Side-chain swaps in a minibinder against a MarR family regulator

The target is a MarR family transcriptional regulator.

Target sequence: MQKKVHPHYPVRYGFFIERTSKKIKQKLQRKFNAINAGITVDQWVIINALKKEPGLSQYEIAEKTYKDAPTVTRIIDLLCKKNLVMRVMDENDRRRFNVFLTDDGQEKVIELLPVVLEMQEKGWGELTKEDYDHLLRILDLIFSNLD

Starting binder sequence: SLVDEIVKRVMDAWYAYDASKDEGERERLREELRRLLRELLAELERANRELGNTGTPEGHKIKGFAAYSRQLVKPLAEEEPEKGANLVVFYIES

Computed backbone of the complex, before any changes:
């Protein structure tokens, strides 16, 4: 048996990535619902992006979160109504709005980051740091191969 | 920034702590993390006073990190610095 000539064909890697991603999102949403977080996982993704990079435009948020522009606009409108985010007109470009967390938005981060950490630790289970390094390398290679 | 420099040292020490199997080394790293978390908390409050209400992206970033650290890291910093440091790492990387 020649192990180097004919590796097992990896035709379903996309399916396994997708089903894992969907399960992670589903479990986190159930946890948010159980604790009455008051936001969806999709809304959390945008709050977390703004925690990481305050002042992004809606276009930049869509790029960084891999969501389409109409979806991001709807989410930001909902988050504004909840007073979790705000838009501030850019001082150098009056057509650009920079999006920031409000104080209530920052408190939402404080409330939910530990919950996200706990769920991530549960999903990781007994996997190792070496497993993580391999997983990240593999996912990055697949991502860049499709450029 | 001085915050960024201290964060790098916290993260390096925490990853060293997490990887170490030697209890003596882990205790030494726990003490180092305690010292680094004191420095980080103090510098975050100083930076927040200077920048937190400027309305800039940098100001919002400092304000958020200071608030998070005050509420979640500070209570752990003296007795469980490895857990406090883990929360710093998680905040930065998430």
């Amino acid at each position: 048996m020649q192990k180097k000539v004919h590796p097992h064909y990896p035709v379903r890697y996309g399916f396994f990535i997708e089903r894992t991603s969907k399960k992670i999102k589903q479990k986190l949403q159930r946890k948010f619902n159980a604790i009455n977080a008051g936001i969806t996982v999709d809304q959390w993704v945008i709050i977390n992006a703004l925690k990481k990079e305050p002042g992004l435009s809606q276009y930049e948020i869509a790029e960084k979160t891999y969501k389409d522009a109409p979806t991001v606009t709807r989410i930001i409108d909902l988050l504004c109504k909840k007073n979790l985010v705000m838009r501030v007109m850019d001082e150098n470009d009056r057509r650009r709005f920079n999006v920031f967390l409000t104080d209530d938005g920052q408190e939402k981060v404080i409330e939910l980051l530990p919950v996200v950490l706990e769920m991530q630790e549960k999903g990781w289970g007994e996997l190792t740091k070496e497993d993580y390094d391999h997983l990240l390398r593999i996912l990055d290679l697949i991502f860049s191969n499709l450029d | 920034s001085l915050v960024d420099e201290i964060v790098k040292r916290v993260m390096d020490a925490w990853y060293a702590y997490d990887a170490s199997k030697d209890e003596g080394e882990r205790e030494r790293l726990r003490e180092e993390l305690r010292r680094l978390l004191r420095e980080l908390l103090a510098e975050l409050e100083r930076a927040n006073r200077e920048l937190g209400n400027t309305g800039t992206p940098e100001g919002h970033k400092i304000k958020g990190f200071a608030a998070y650290s005050r509420q979640l890291v500070k209570p752990l910093a003296e007795e469980e610095p490895e857990k406090g440091a883990n929360l710093v790492v998680f905040y930065i990387e998430s």

All structures here are predicted, and every binding outcome is computed from them rather than measured.

1. Problem: Does the A67R mutant show enhanced predicted affinity over the starting design? Solution: No, greatly diminished. In binder helix 3, A67 only grazes target I110, whereas arginine rests against it and forms salt bridges with target D103 and E107. These favorable-looking contacts do not explain the loss. The starting design remains the incumbent, the best so far and the basis for the next mutant.

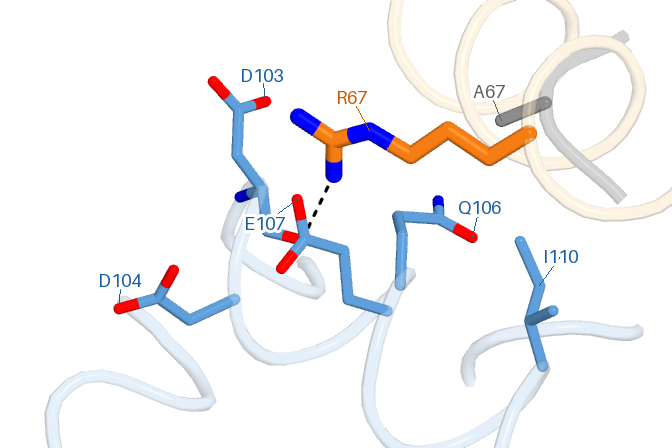
A67R, with the old side chain in gray, the new one in orange and target residues, including D103, E107 and I110, in blue. Dashes in these pictures mark polar contacts in a single prediction; the text goes by what most predictions agree on, which may be fewer bonds.

2. Problem: Is the L72N mutant predicted to bind the target worse? Solution: Yes, worse. Leucine in binder helix 3 lies against target I110 and P114; asparagine instead hydrogen-bonds to the I110 backbone. Binder N86 gains a hydrogen bond to target E121, while binder Q71 loses one to target E107. A polar amide seems a poor substitute for nonpolar packing here.

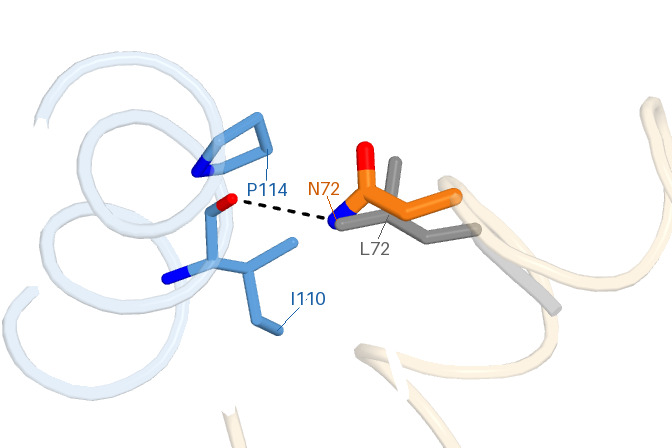
L72N beside target I110 and P114.

3. Problem: Would H60Q/E93H be preferred over the incumbent for engaging the target? Solution: No; neither is predicted to bind better, so the incumbent stays. In binder helix 3, glutamine keeps histidine's contacts with target P54 and F100 but lacks its backbone hydrogen bond to target Q106. Position 93 in helix 4 only brushes target K52 either way. Binder S94 also loses its backbone hydrogen bond to target N48.

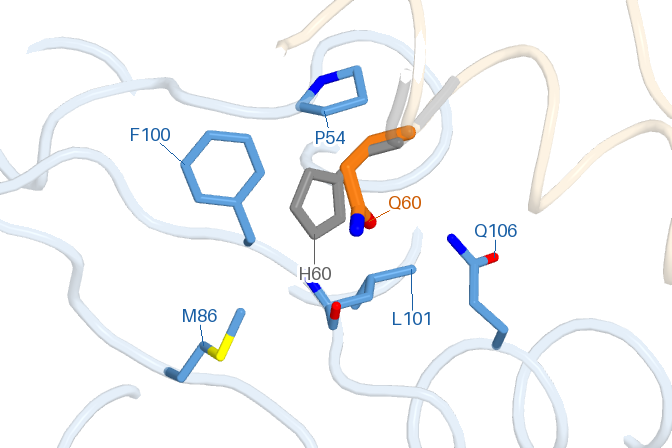
H60Q among target residues including P54, F100 and Q106.

4. Problem: Would you expect Y68R to destabilise the binder–target complex? Solution: Yes, the complex is predicted to be severely destabilised. Tyrosine in binder helix 3 covers target I110 and L113. The mutant cannot be placed reliably, so its contacts are unknown, but a charge is probably unwelcome on this hydrophobic patch.

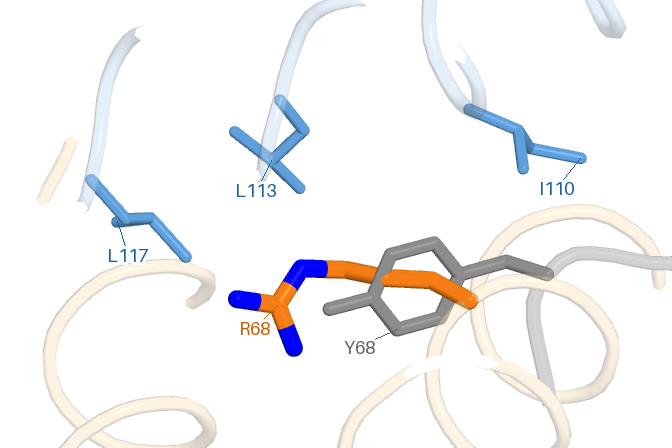
Y68R with target I110, L113 and L117.

5. Problem: Does Q71R hurt the binder's binding? Solution: No, it is predicted to help. In binder helix 3, glutamine's hydrogen bond to target E107 becomes a salt bridge, and packing against target I110 persists. Binder N86 also gains a hydrogen bond to target E121. Arginine plausibly suits the site by offering a charged tip to the acid and a hydrocarbon stem to the isoleucine. This mutant becomes the incumbent.

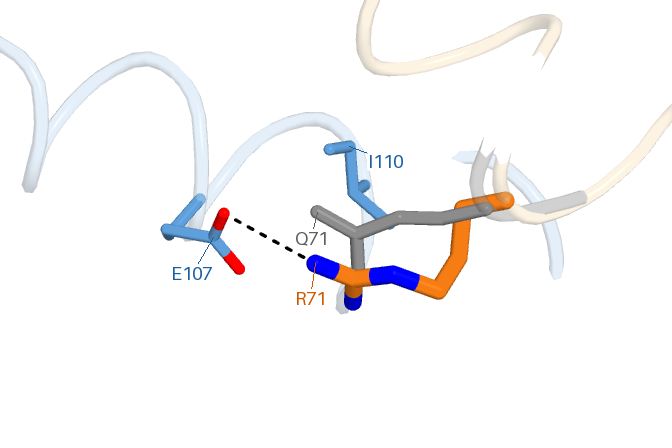
Q71R beside target E107 and I110.

6. Problem: Would replacing the incumbent with the P57L mutant improve our hit against the target? Solution: No, it is a predicted setback. Proline and leucine both sit against target F100, so the contacts leave the result unexplained. Proline's rigid ring may help shape this early part of binder helix 3.

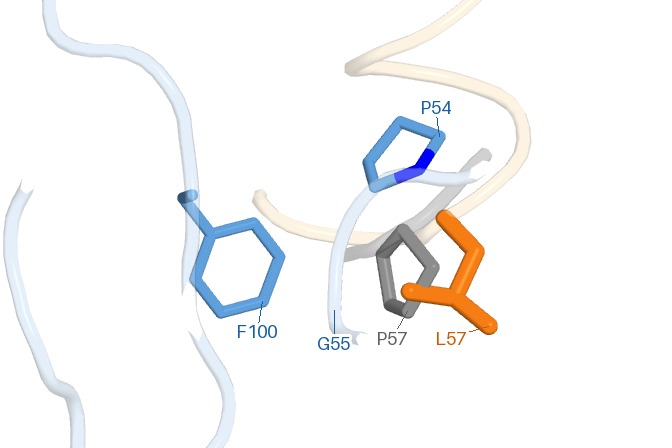
P57L with target P54, G55 and F100.

7. Problem: Does K63P/F90H show enhanced predicted affinity over the incumbent? Solution: No, sharply diminished. In binder helix 3, proline removes the salt bridge from K63 to target D103, and binder P57 leaves target F100. In helix 4, histidine keeps phenylalanine's contacts with target L113, V116 and L117, loses Q120 and hydrogen-bonds to the L113 backbone. Binder S94 gains a backbone hydrogen bond to target K52. Proline may distort the helix, but neither swap is tested alone.

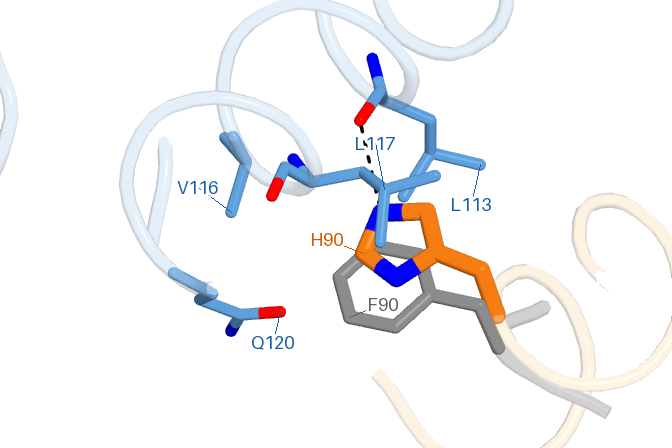
F90H with target L113, V116, L117 and Q120.

8. Problem: Is the L72M mutant going to bind the target worse? Solution: No, it is predicted to bind about equally, and leucine stays. Methionine reaches the same target residues, I110 and P114, although binder N86 loses its hydrogen bond to target E121. A flexible nonpolar side chain of similar size apparently does leucine's job.

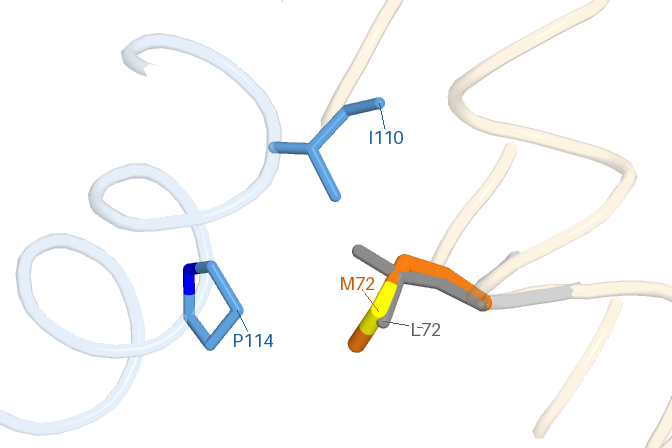
L72M beside target I110 and P114.

9. Problem: Would G55A/F90D be preferred over the incumbent for engaging the target? Solution: No; modelled binding is similar, and neither swap is kept. Binder loop residue G55 skims target F100, while alanine makes no lasting contact. Of the four target residues under binder F90, aspartate retains only L117. Contact with target L113 passes from binder Y91 to S94, and hydrogen bonds from binder N86 to target E121 and binder S94 to target K51 disappear. The contacts do not explain why so much loss is tolerated.

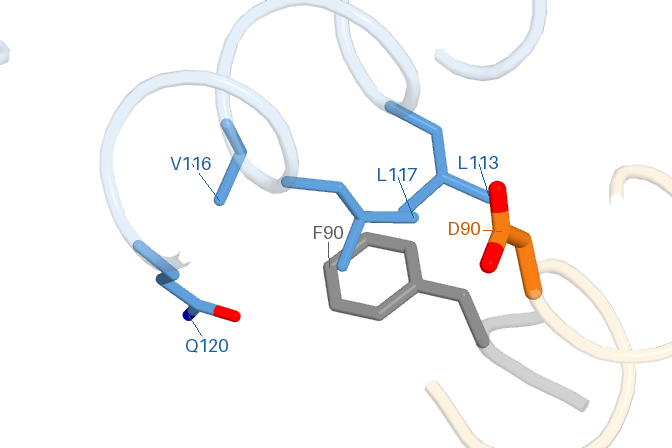
F90D with target L113, V116, L117 and Q120.

10. Problem: Would you expect G64N to destabilise the complex? Solution: No, predicted stability stays about the same. Glycine in binder helix 3 hardly reaches target Q106, whereas asparagine leans on it and makes a backbone hydrogen bond. There seems to be room for a side chain, but the added contacts bring no clear gain, and glycine stays.

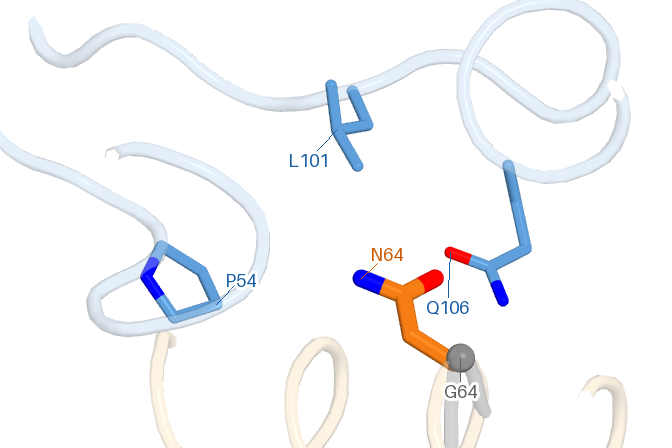
G64N with target P54, L101 and Q106.

11. Problem: Does L72S hurt binding? Solution: Yes, it badly hurts predicted binding. Binder L72 fits against target I110 and P114, but the serine mutant yields no trustworthy bound arrangement. Together with the asparagine and methionine results, this suggests that the position needs nonpolar bulk, which small, polar serine lacks.

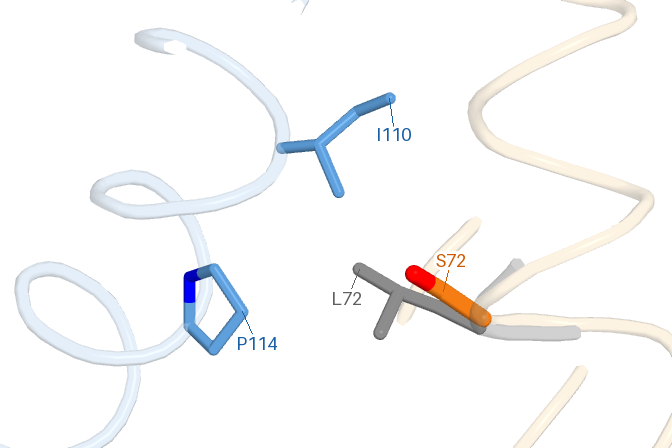
L72S laid onto the earlier design's pose, with target I110 and P114.

12. Problem: Would replacing the incumbent with L87F/E93F improve our hit? Solution: No, it is a large predicted setback. In binder helix 4, position 87 trades a glancing contact with target L117 for packing against E121, and position 93 loses its faint touch on target K52. The binder shifts: its P57 leaves target F100, its H60 moves from target P54 and F100 onto Q106, and its K63 gains target E107 and I110. Added aromatic bulk may force the move, though neither swap can be singled out.

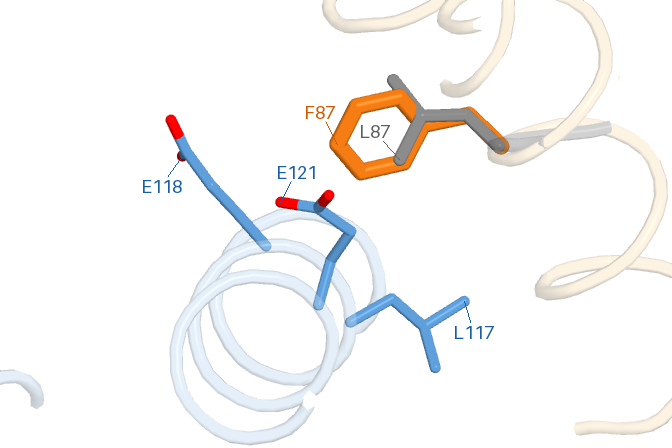
L87F with target L117, E118 and E121, the old binder laid onto the new pose.

13. Problem: Does Y91H show enhanced affinity over the incumbent? Solution: No, computed affinity is diminished. From binder helix 4, both residues lie against target K51 and L113 and make a backbone hydrogen bond to K51. The unchanged contacts offer no explanation, though the smaller, more polar histidine ring may cover this surface less well.

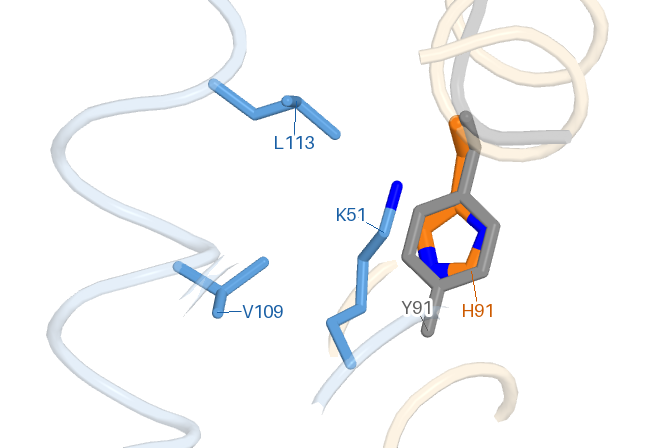
Y91H with target K51, V109 and L113.

14. Problem: Is A67R/Y68L going to bind the target worse? Solution: No, it is predicted to bind better. In binder helix 3, alanine's slight contact with target I110 gives way to arginine packing against target D103, Q106 and I110, with salt bridges to D103 and E107. Leucine keeps tyrosine's contacts with target I110 and L113, and binder L87 settles onto target L117. Since A67R alone fares far worse, the smaller neighbor may make room for arginine. However, Y68L is never tested alone, and Q71R is now present too. Both swaps join Q71R in the new incumbent.

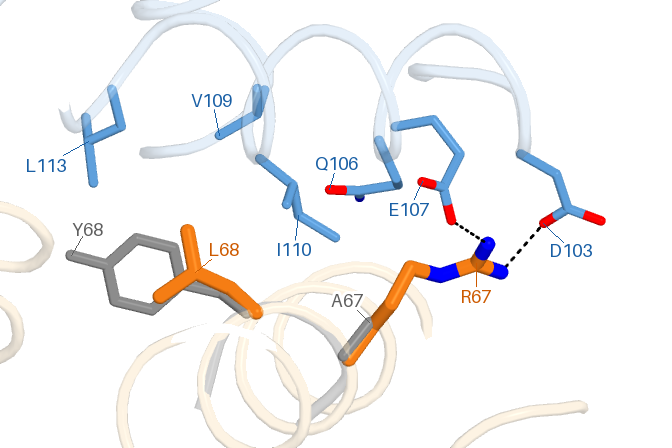
A67R/Y68L among target residues including D103, Q106, E107, I110 and L113.

15. Problem: Would K61D/L72I be preferred over the incumbent for engaging the target? Solution: No, the incumbent is predicted to bind far better. In binder helix 3, position 61 exchanges packing against target P54 for a salt bridge with target K51, and position 72 moves from target I110 and P114 to L117 and E118. Binder K63 loses its salt bridge to target D103, and binder L87 leaves target L117. The charge reversal, isoleucine's branching near the backbone, or both may reseat the helix.

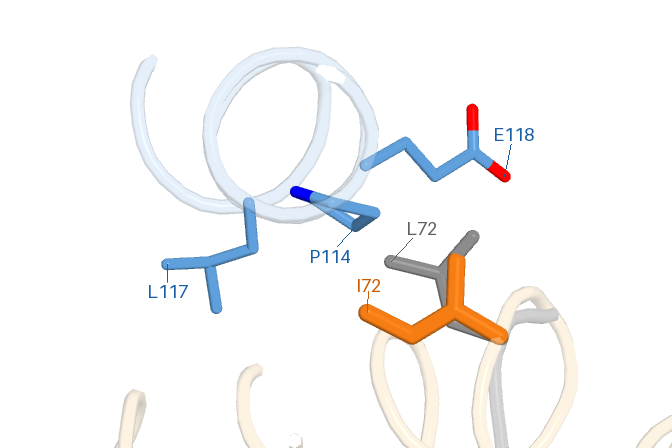
L72I with target P114, L117 and E118, the old binder laid onto the new pose.

16. Problem: Would you expect K61N/K63Y to destabilise the complex? Solution: No, its modelled stability is much the same, and the incumbent stays. In binder helix 3, asparagine preserves lysine's contact with target P54. Tyrosine replaces the salt bridge to target D103 with a hydrogen bond and rests on target Q106, while binder R67 shifts some packing from Q106 to target E107. The new contacts may offset the lost charge pair.

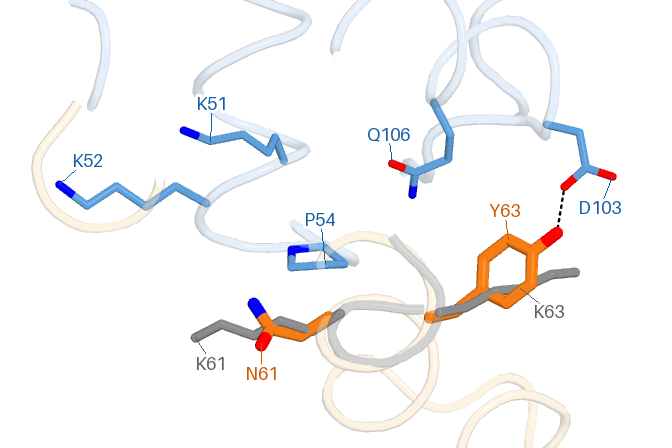
K61N/K63Y among target residues including P54, D103 and Q106.

17. Problem: Does L87Q hurt binding? Solution: Yes, it is predicted to hurt. Leucine in binder helix 4 sits against target L117, which glutamine scarcely reaches. Binder R67 also loses its packing against target D103, and binder L68 against target L113. A nonpolar contact here may help keep the neighboring helix seated.

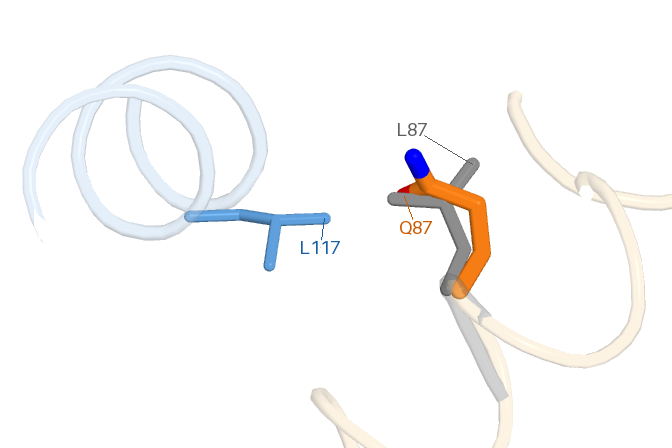
L87Q beside target L117.

18. Problem: Would replacing the incumbent with R71N/S94D improve our hit? Solution: No, it is a major predicted setback. In binder helix 3, asparagine still meets target I110 but loses arginine's salt bridge to target E107. At the binder's tail, aspartate keeps serine's backbone hydrogen bond to target N48 and trades the bond to target K51 for another to N48. Packing also disappears between binder P57, R67 and L68 and target F100, D103 and L113, respectively. The earlier Q71R gain suggests that the lost salt bridge matters, but S94D may contribute.

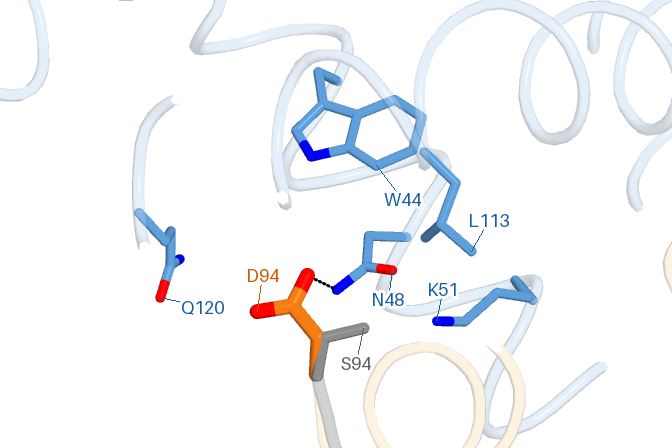
S94D among target residues including W44, N48 and K51.

The best design overall carries A67R/Y68L/Q71R. Its interface is modelled with confidence, and it is predicted to bind far better than the starting design.

Final binder sequence: SLVDEIVKRVMDAWYAYDASKDEGERERLREELRRLLRELLAELERANRELGNTGTPEGHKIKGFARLSRRLVKPLAEEEPEKGANLVVFYIES

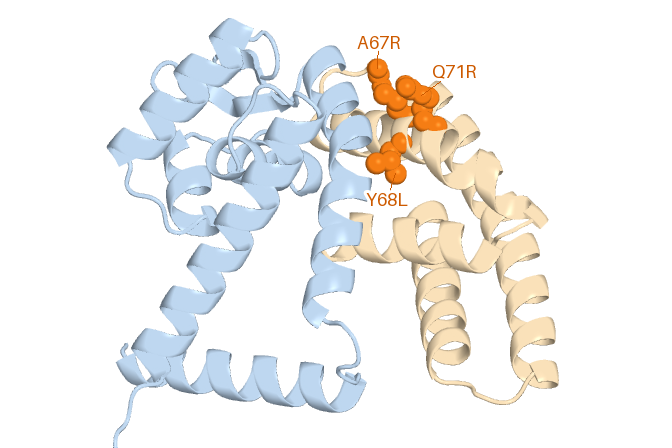
The whole final complex, with the target in pale blue, the binder in pale orange and side chains that differ from the start as orange spheres.

The predictions favor a binder that covers target I110, L113, P114 and L117 with nonpolar side chains and sets positive charges beside target D103 and E107. In binder helix 3, that means leucine or methionine at 72, arginine at 71, and arginine at 67 paired with leucine at 68, with proline retained at 57 against target F100. In helix 4, they favor leucine at 87 against target L117 and tyrosine at 91 against target K51 and L113. Binder positions 55, 60, 61, 63, 64, 90 and 93 each tolerate some change in the combinations tried.

The predictions argue against small or polar residues at binder position 72, arginine at 68, glutamine at 87, histidine at 91, leucine at 57, and A67R on its own. They also strongly disfavor K63P/F90H, L87F/E93F, K61D/L72I and R71N/S94D, although only as pairs. An added salt bridge or hydrogen bond does not by itself ensure better predicted binding, so each is best judged together with the packing around it.